How does a binder grip a surface where strands carrying glycines and exposed hydrophobic side chains run right beside acidic loops? It has to cover the nonpolar patch without stranding the nearby charges away from water. That is the problem posed by this site on a HicB-like antitoxin domain protein from Pseudomonadota, and the binder here is a nanobody.

Target sequence: MLYPVAIEMGDDEHAYGIIFPDLPNCFSAGDTLDEALNNAHEAAEMYLEDLAERQIPPPQASNLERLQMDPEYHGWSWAIIDVNIEPYCSVQQPQRDER

Starting nanobody: QVQLVETGGGLVQPGGSLRLSCTASGFTFDIYRERWVRQAPGKGLEWLSGIQVYSGITTYADSVKGRFTISRDNAKNTLYLQMNSLQPDDTAVYFCAAIAGKRRPGGGLYIFGEYWGQGTQVTVSS

Predicted structure:
Amino acid sequence: MLYPVAIEMGDDEHAYGIIFPDLPNCFSAGDTLDEALNNAHEAAEMYLEDLAERQIPPPQASNLERLQMDPEYHGWSWAIIDVNIEPYCSVQQPQRDER
Amino acid sequence: QVQLVETGGGLVQPGGSLRLSCTASGFTFDIYRERWVRQAPGKGLEWLSGIQVYSGITTYADSVKGRFTISRDNAKNTLYLQMNSLQPDDTAVYFCAAIAGKRRPGGGLYIFGEYWGQGTQVTVSS
Repeated sequence: MLYPVAIEMGDDEHAYGIIFPDLPNCFSAGDTLDEALNNAHEAAEMYLEDLAERQIPPPQASNLERLQMDPEYHGWSWAIIDVNIEPYCSVQQPQRDER
Repeated sequence: QVQLVETGGGLVQPGGSLRLSCTASGFTFDIYRERWVRQAPGKGLEWLSGIQVYSGITTYADSVKGRFTISRDNAKNTLYLQMNSLQPDDTAVYFCAAIAGKRRPGGGLYIFGEYWGQGTQVTVSS
């Protein structure tokens, strides 16, 4: 699933910050943009795993254009994080691996 | 522990001005985003304005654009809201909120939280 992320750009003294509008309280950061985005991907996986353990399916991704129109996010930088949600979908039992 | 304290609320006549302050203390965290939110009597929370702490990019709700100005003194970890042309409908409790996090030693996962102040009352009445 392609999740939009809002980015606070960093510099030599400040880390890059990553916010997932569709994953409340899912944040990441890094000393470079690449590190922040890699950390964001890991943070999203951990977030979705925690939801799956609580029987909560992955949230739907919002449309990036609609998020960019939201006054709260005006002027933010954006990226898309592709997260494989298959492991976190339709969780019905703790150990449901097939054969 | 991060703690946010709002000050500067009070009683003001219609058309008046107030400047709110929000001082962050107890920070071992980087602050990434701060915002002002208000709650009028009997209503839900209304987002007013936000700032990206390091880039300085500011955003405003349409209801306050042109009347309110958000700013930040990064050296003092203090957020400001200058409120001009206040009207009775601006009467509310005003909160500051911050998204802050700290990096784990050696990189990797960050621990994040959203932190809120206790609020300061603004009353606009003749």

The structures and binding effects described here are all computed, so however reasonable they look, none is a measurement. Numbering runs sequentially along each chain and follows no antibody scheme. Each trial is made from, and compared with, the best design so far, which I call the reference.

In the starting model, the nanobody's CDR1 places Tyr32 over target Gly17 and Arg33 against target Ile19 and Trp76, while its Arg35 forms a salt bridge with target Glu72. CDR2 reaches target Glu8, His14, His74 and Trp76, and framework Trp47 rests on target Pro71 and Glu72. CDR3 covers the target strand from Phe27 to Ala29, and its Arg103 pairs with target Asp31.

Trial 1 is R33K in CDR1, and the mutant is predicted to bind worse. The binder's arginine lies against target Ile19 and Trp76, whereas the lysine version yields no reliable bound structure to inspect. Both residues are positive, so charge alone seems insufficient. Arginine's flat guanidinium group may suit the neighbouring indole ring better than lysine's compact amine does. Arg33 stays.

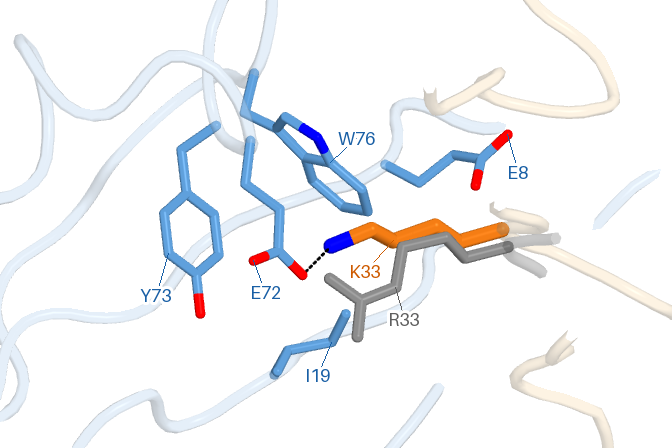
R33K is shown with the old side chain in gray, the new one in orange, and target Glu8, Ile19, Glu72, Tyr73 and Trp76 in blue. Each close-up shows one of several predicted models, with close polar atoms joined by dashes; the text goes by what most predictions agree on, which may be fewer bonds.

In trial 2, Q52G in CDR2, computed binding goes down. Binder Gln52 touches both Glu8 and Trp76 of the target, and with glycine the complex can no longer be placed with confidence. Removing the side chain plausibly leaves a gap and loosens the loop, although neither effect can be checked here.

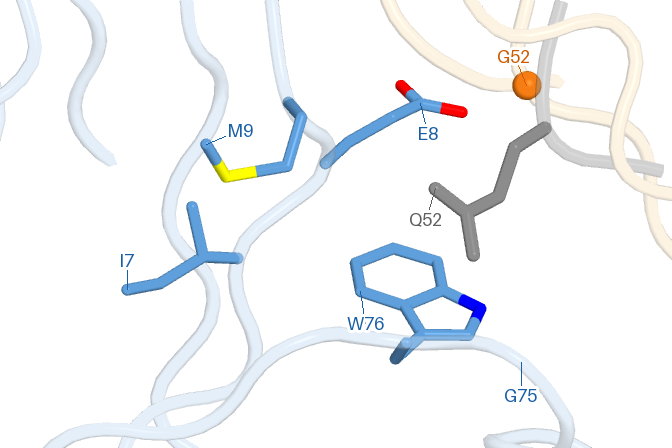
The binder's Q52G mutation is shown near target Glu8, Gly75 and Trp76.

Trial 3 makes Q52N at the same position, and predicted affinity is lower. Asparagine keeps the amide but is one methylene shorter, and again there is no dependable pose. My inference is that an amide alone is not enough, and that spanning target Glu8 and Trp76 takes glutamine's reach. The starting design remains the reference.

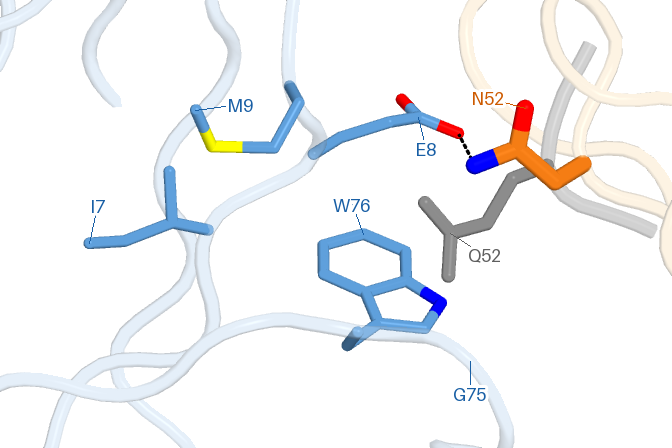
Q52N appears with target Ile7, Glu8, Met9, Gly75 and Trp76.

For trial 4, T59H in CDR2, the predicted effect is negative. Binder Thr59 sits against His74 in a target loop, while the histidine mutant's binding geometry is uncertain. An imidazole ring may be too bulky for the space that threonine occupies. The mutation is dropped.

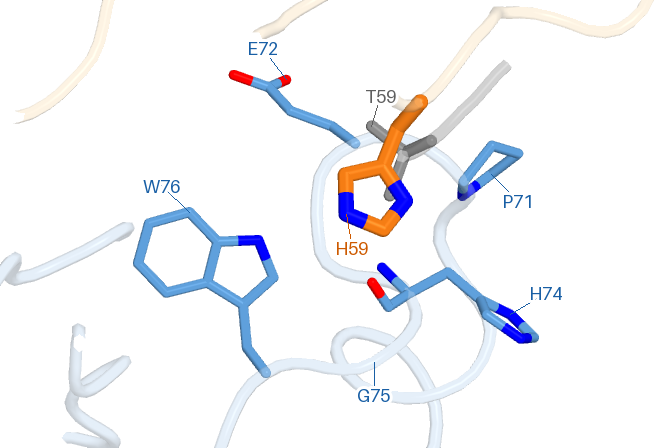
T59H is drawn beside the target loop containing Pro71, Glu72 and His74.

Trial 5 introduces G101L in CDR3, and this design is predicted to bind far better. The glycine has no consistent contact with the target, but leucine reaches target Ala29. An alanine leaves room above a strand, and a branched hydrocarbon can fill that room and bury nonpolar surface. Replacing glycine may also restrain the loop.

The change extends to CDR1. Binder Tyr32 gains contact with target Glu8 and a hydrogen bond to the backbone of target Ala15, and binder Arg33 gains a backbone hydrogen bond with Glu8. Meanwhile, the salt bridge from binder Arg35 to target Glu72 disappears. The benefit may therefore come partly from a reseating of the whole nanobody. This design becomes the reference.

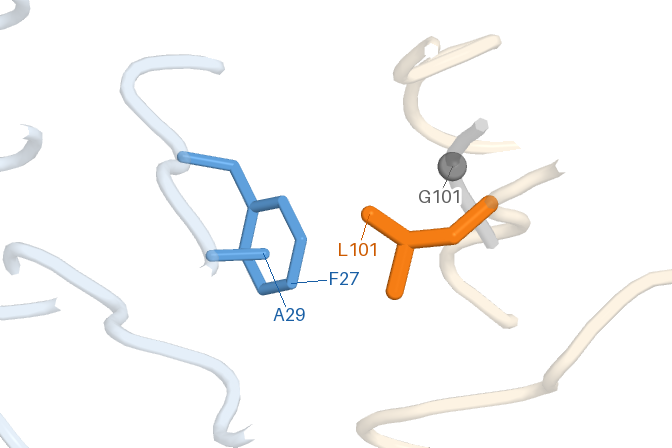
G101L is shown with target Phe27 and Ala29.

With Q52T in trial 6, predicted affinity is far lower. The binder's glutamine still lies against target Glu8 and Trp76 in the reference, and the threonine mutant gives no trustworthy arrangement. Threonine is short and branches next to the backbone. Glycine, asparagine and threonine all lack glutamine's length, which is the simplest explanation covering the three results. Gln52 is retained.

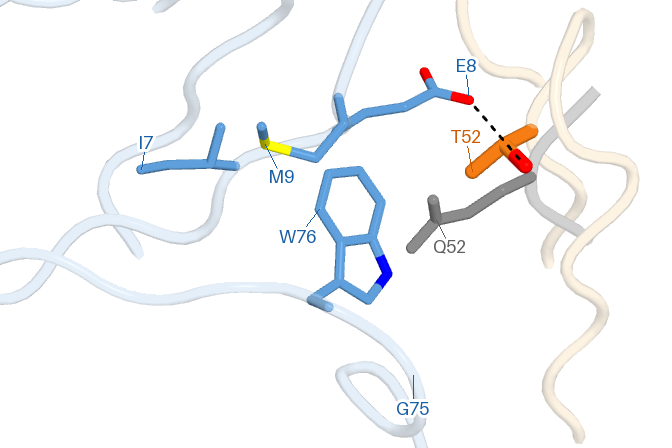
Q52T is pictured among target Glu8, Met9, Gly75 and Trp76.

Trial 7 is Y32F in CDR1, and computed binding goes up. Removing the hydroxyl costs the hydrogen bond to the backbone of target Ala15, yet the ring keeps its contacts with target Glu8, Ala15 and Gly17 and adds Tyr16. Glycine leaves the target strand open to a flat ring. The hydroxyl's hydrogen bond may not repay the cost of taking it out of water, or it may hold the ring in a poorer position. Phe32 is carried forward.

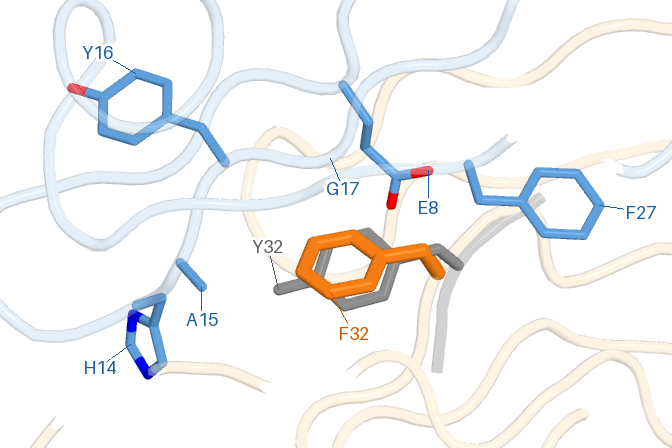
Y32F is shown with target Glu8, Ala15, Tyr16 and Gly17.

In trial 8, I111V in CDR3, the predicted effect is positive. Both side chains lie against target Phe27 and Ser28, so the local contacts do not explain the difference. Elsewhere, binder Phe32 trades target Ala15 and Tyr16 for Ile18 and Ile19, and binder Arg33 picks up the contact with target Trp76 that it had at the start. Trimming a methyl group may let the nanobody settle with its phenyl ring on more hydrophobic ground. The reference now includes Val111.

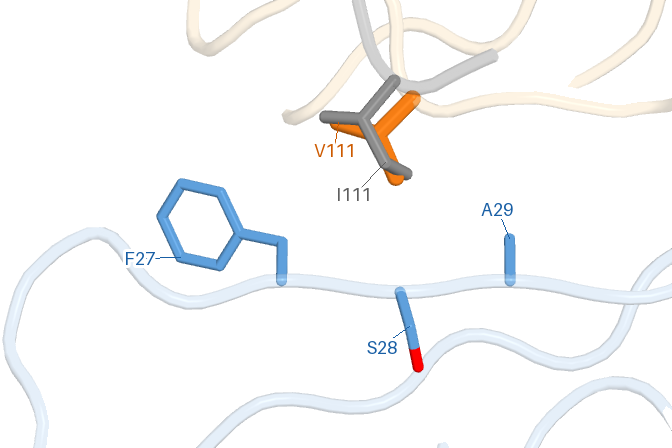
I111V is drawn beside target Phe27, Ser28 and Ala29.

Trial 9, I57A in CDR2, leaves predicted affinity about the same. The binder's isoleucine rests on target Gly75, and alanine only grazes it. Since most of that contact can go without a clear penalty, it probably contributes little. The reference keeps Ile57.

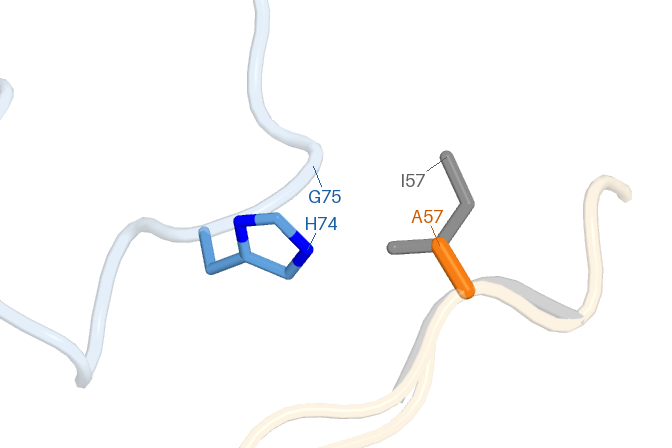
I57A appears next to target His74 and Gly75.

Trial 10 makes T59V, and the predicted effect is neutral. Valine has nearly the shape of threonine and meets target His74 just as threonine does. The hydroxyl thus seems dispensable at this binder position, consistent with size being the trouble with histidine. The mutation is not adopted.

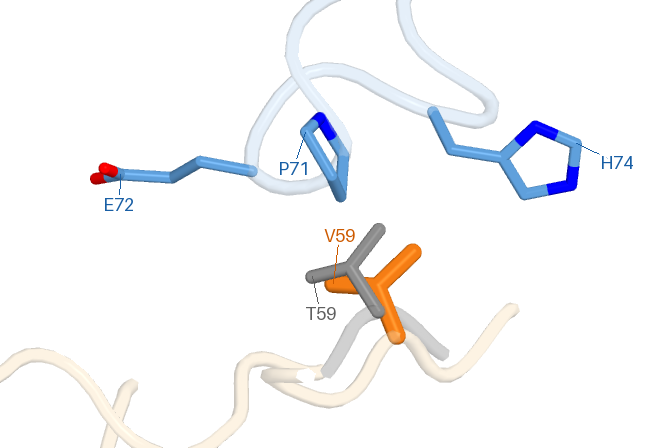
T59V is shown with target Pro71, Glu72 and His74.

After L109M in CDR3, trial 11, computed binding is essentially unchanged. Leucine covers target Ala29 and Gly30, while the more flexible methionine keeps Gly30 and reaches target Ala15 in place of Ala29. This looks like an even exchange of small nonpolar contacts, and binder Leu109 stays.

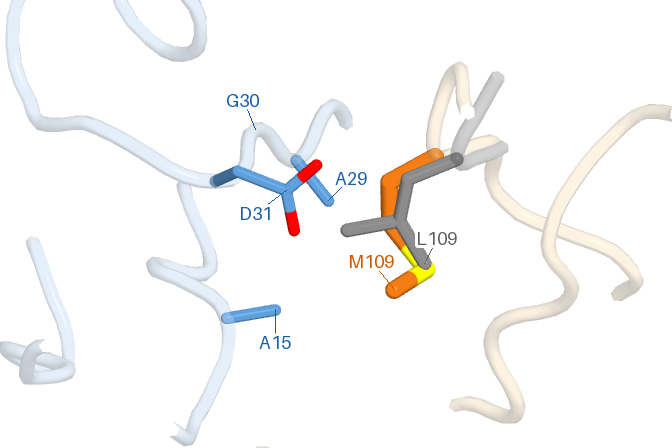
L109M is pictured with target Ala15, Ala29, Gly30 and Asp31.

Trial 12 is V111Y, which is predicted to bind worse. Valine fits against target Phe27 and Ser28, but tyrosine, for all its size, finds no stable contact. Binder Phe32 also slips from target Ile18 and Ile19 back to Ala15 and Tyr16, and binder Arg33 loses target Trp76. This reverses the shifts of trial 8. With valine ahead of both isoleucine and tyrosine, a compact side chain here appears to help CDR1 seat, and Val111 is kept.

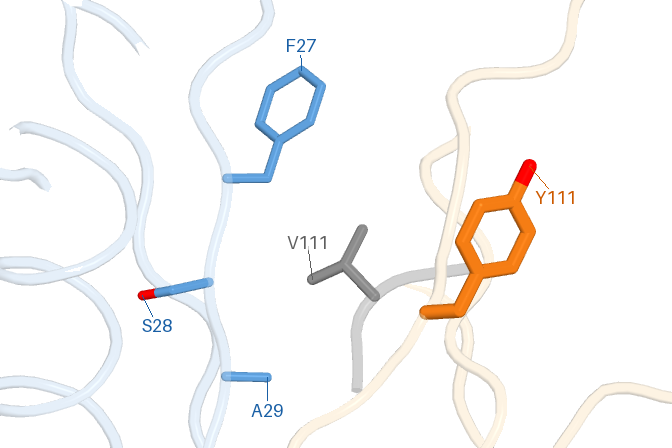
V111Y is shown alongside the target strand from Phe27 to Ala29.

Trial 13 combines Y54N and T59S in CDR2, and predicted affinity is higher. Binder Tyr54 simply leans on target His14, whereas asparagine keeps that contact and hydrogen bonds to both His14 and Asp11 of the target. A small amide that can donate and accept hydrogen bonds suits such a polar loop. Serine at binder position 59 touches target His74, as threonine does. The visible change is at position 54, but neither mutation is tested alone, so the credit belongs to the pair. Both enter the reference.

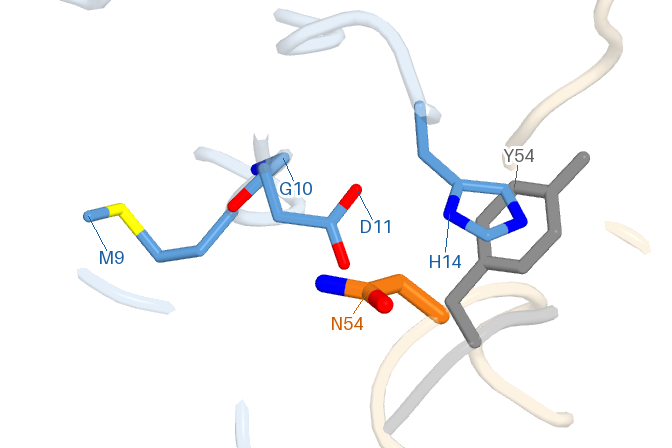
Y54N is drawn with target Met9, Gly10, Asp11 and His14.

Trial 14 pairs F32D with L109W, and computed binding goes down sharply. Binder Phe32 covers target Glu8, Gly17, Ile18 and Ile19. Aspartate gives up that packing and brings a negative charge close to Glu8. The tryptophan keeps leucine's contacts with target Ala29 and Gly30, extends to His14 and Ala15, and hydrogen bonds to Asp31.

Other contacts appear too: binder Gln52 hydrogen bonds to the backbone of target His74, binder Val53 meets target His14, and the backbone of binder Gly108 bonds to target Asp31. However, binder Arg33 loses its backbone hydrogen bond with target Glu8, and binder Leu101 leaves target Ala29. Repulsion and lost hydrophobic cover at position 32 are the likeliest causes, though the tryptophan could share the blame. Added contacts clearly do not guarantee higher predicted affinity. Neither mutation is kept.

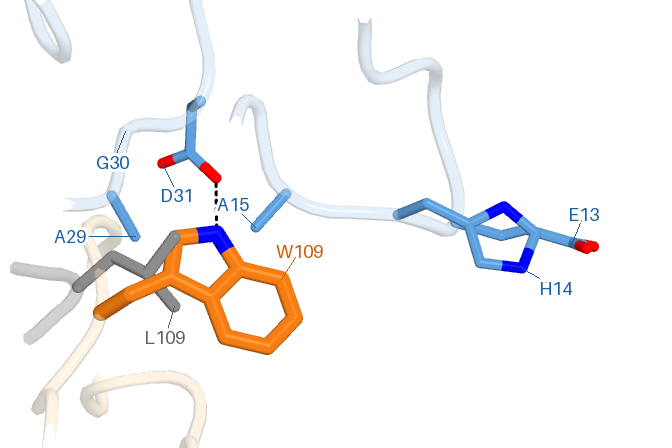
L109W appears with target His14, Ala15, Ala29, Gly30 and Asp31.

In trial 15, F32L together with N54T, the predicted effect is negative. Leucine still touches target Glu8 and Gly17 but misses Ile18 and Ile19. Threonine lies against target Gly10, Asp11 and His14 without forming asparagine's hydrogen bonds. Either loss could matter, and this trial cannot separate them. The reference stands.

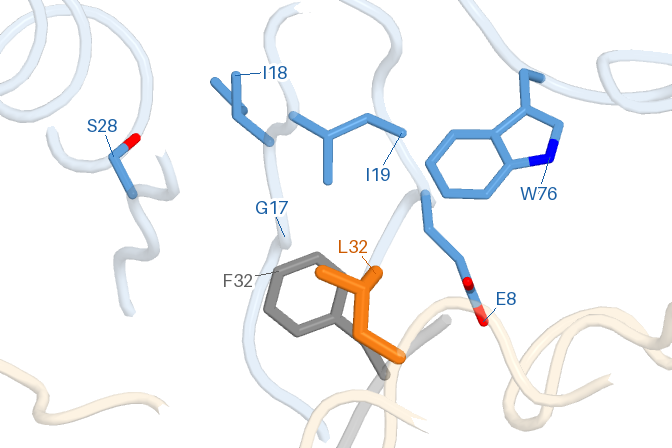
F32L is shown among target Glu8, Gly17, Ile18 and Ile19.

Trial 16 is N54R, and the mutant is predicted to bind about as well as the reference. Arginine contacts target Gly10 and His14, loses asparagine's hydrogen bonds, and forms no salt bridge with nearby target Asp11. Binder Asp30 gains a hydrogen bond to target His14, which may compensate. The asparagine's particular bonds therefore seem replaceable, but with no gain from the swap, Asn54 stays.

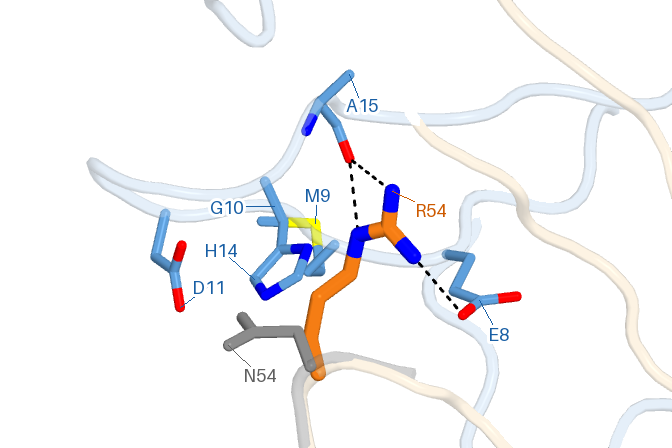
N54R is pictured beside the target loop carrying Gly10, Asp11 and His14.

With E114K in CDR3, trial 17, predicted affinity is lower. Both glutamate and lysine rest against target Phe27, and lysine adds a hydrogen bond to target Asn25, so the contacts do not account for the result. Reversing the charge might disturb a CDR3 that already holds several basic residues, but that is speculation. Binder Glu114 is retained.

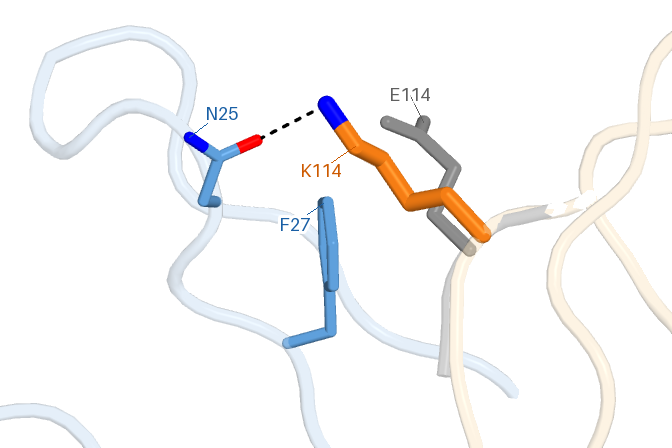
E114K is drawn with target Asn25 and Phe27.

The best design overall is the one from trial 13, carrying Y32F, Y54N, T59S, G101L and I111V. It is predicted to bind far better than the start, and its interface is modelled with confidence.

Final nanobody: QVQLVETGGGLVQPGGSLRLSCTASGFTFDIFRERWVRQAPGKGLEWLSGIQVNSGITSYADSVKGRFTISRDNAKNTLYLQMNSLQPDDTAVYFCAAIALKRRPGGGLYVFGEYWGQGTQVTVSS

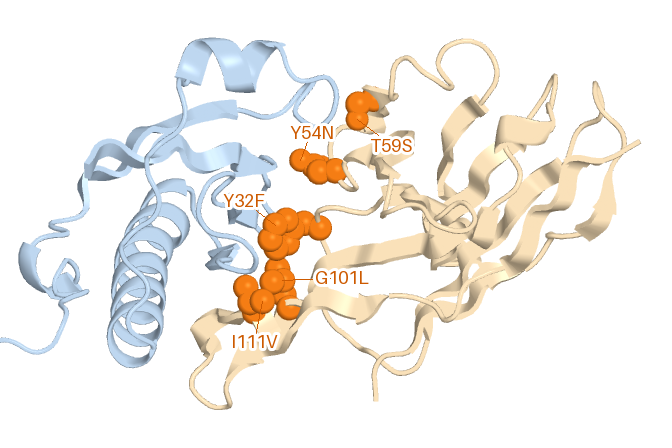
The whole final complex is shown with the target in pale blue, the binder in pale orange, and the side chains that differ from the start as orange spheres.

Against this target, the predictions favor well-fitted nonpolar side chains over the strands. On the binder, that means a phenyl ring at 32 across target Gly17 to Ile19, a leucine at 101 reaching target Ala29, and a compact valine at 111 beside target Phe27 and Ser28. They also favor long polar residues at binder positions 33 and 52. In the final model, Arg33 lies on target Ile19 and Trp76, pairs with Glu72 and makes a backbone hydrogen bond with Glu8, while Gln52 touches target Glu8 and bonds to the backbone of Gly75. Binder Trp47, Ile99 and Arg103 supply further contacts whose importance is untested.

There is more freedom toward the target's loops. The models favor binder Asn54 and Ser59 as a pair, but tolerate arginine at 54, valine at 59, alanine at 57 and methionine at 109. They disfavor lysine at 33 or 114, shorter residues at 52, and bulky rings at 59 or 111. On the less certain evidence of paired mutations, they also argue against giving up the ring at binder position 32, especially for an acid that would face target Glu8.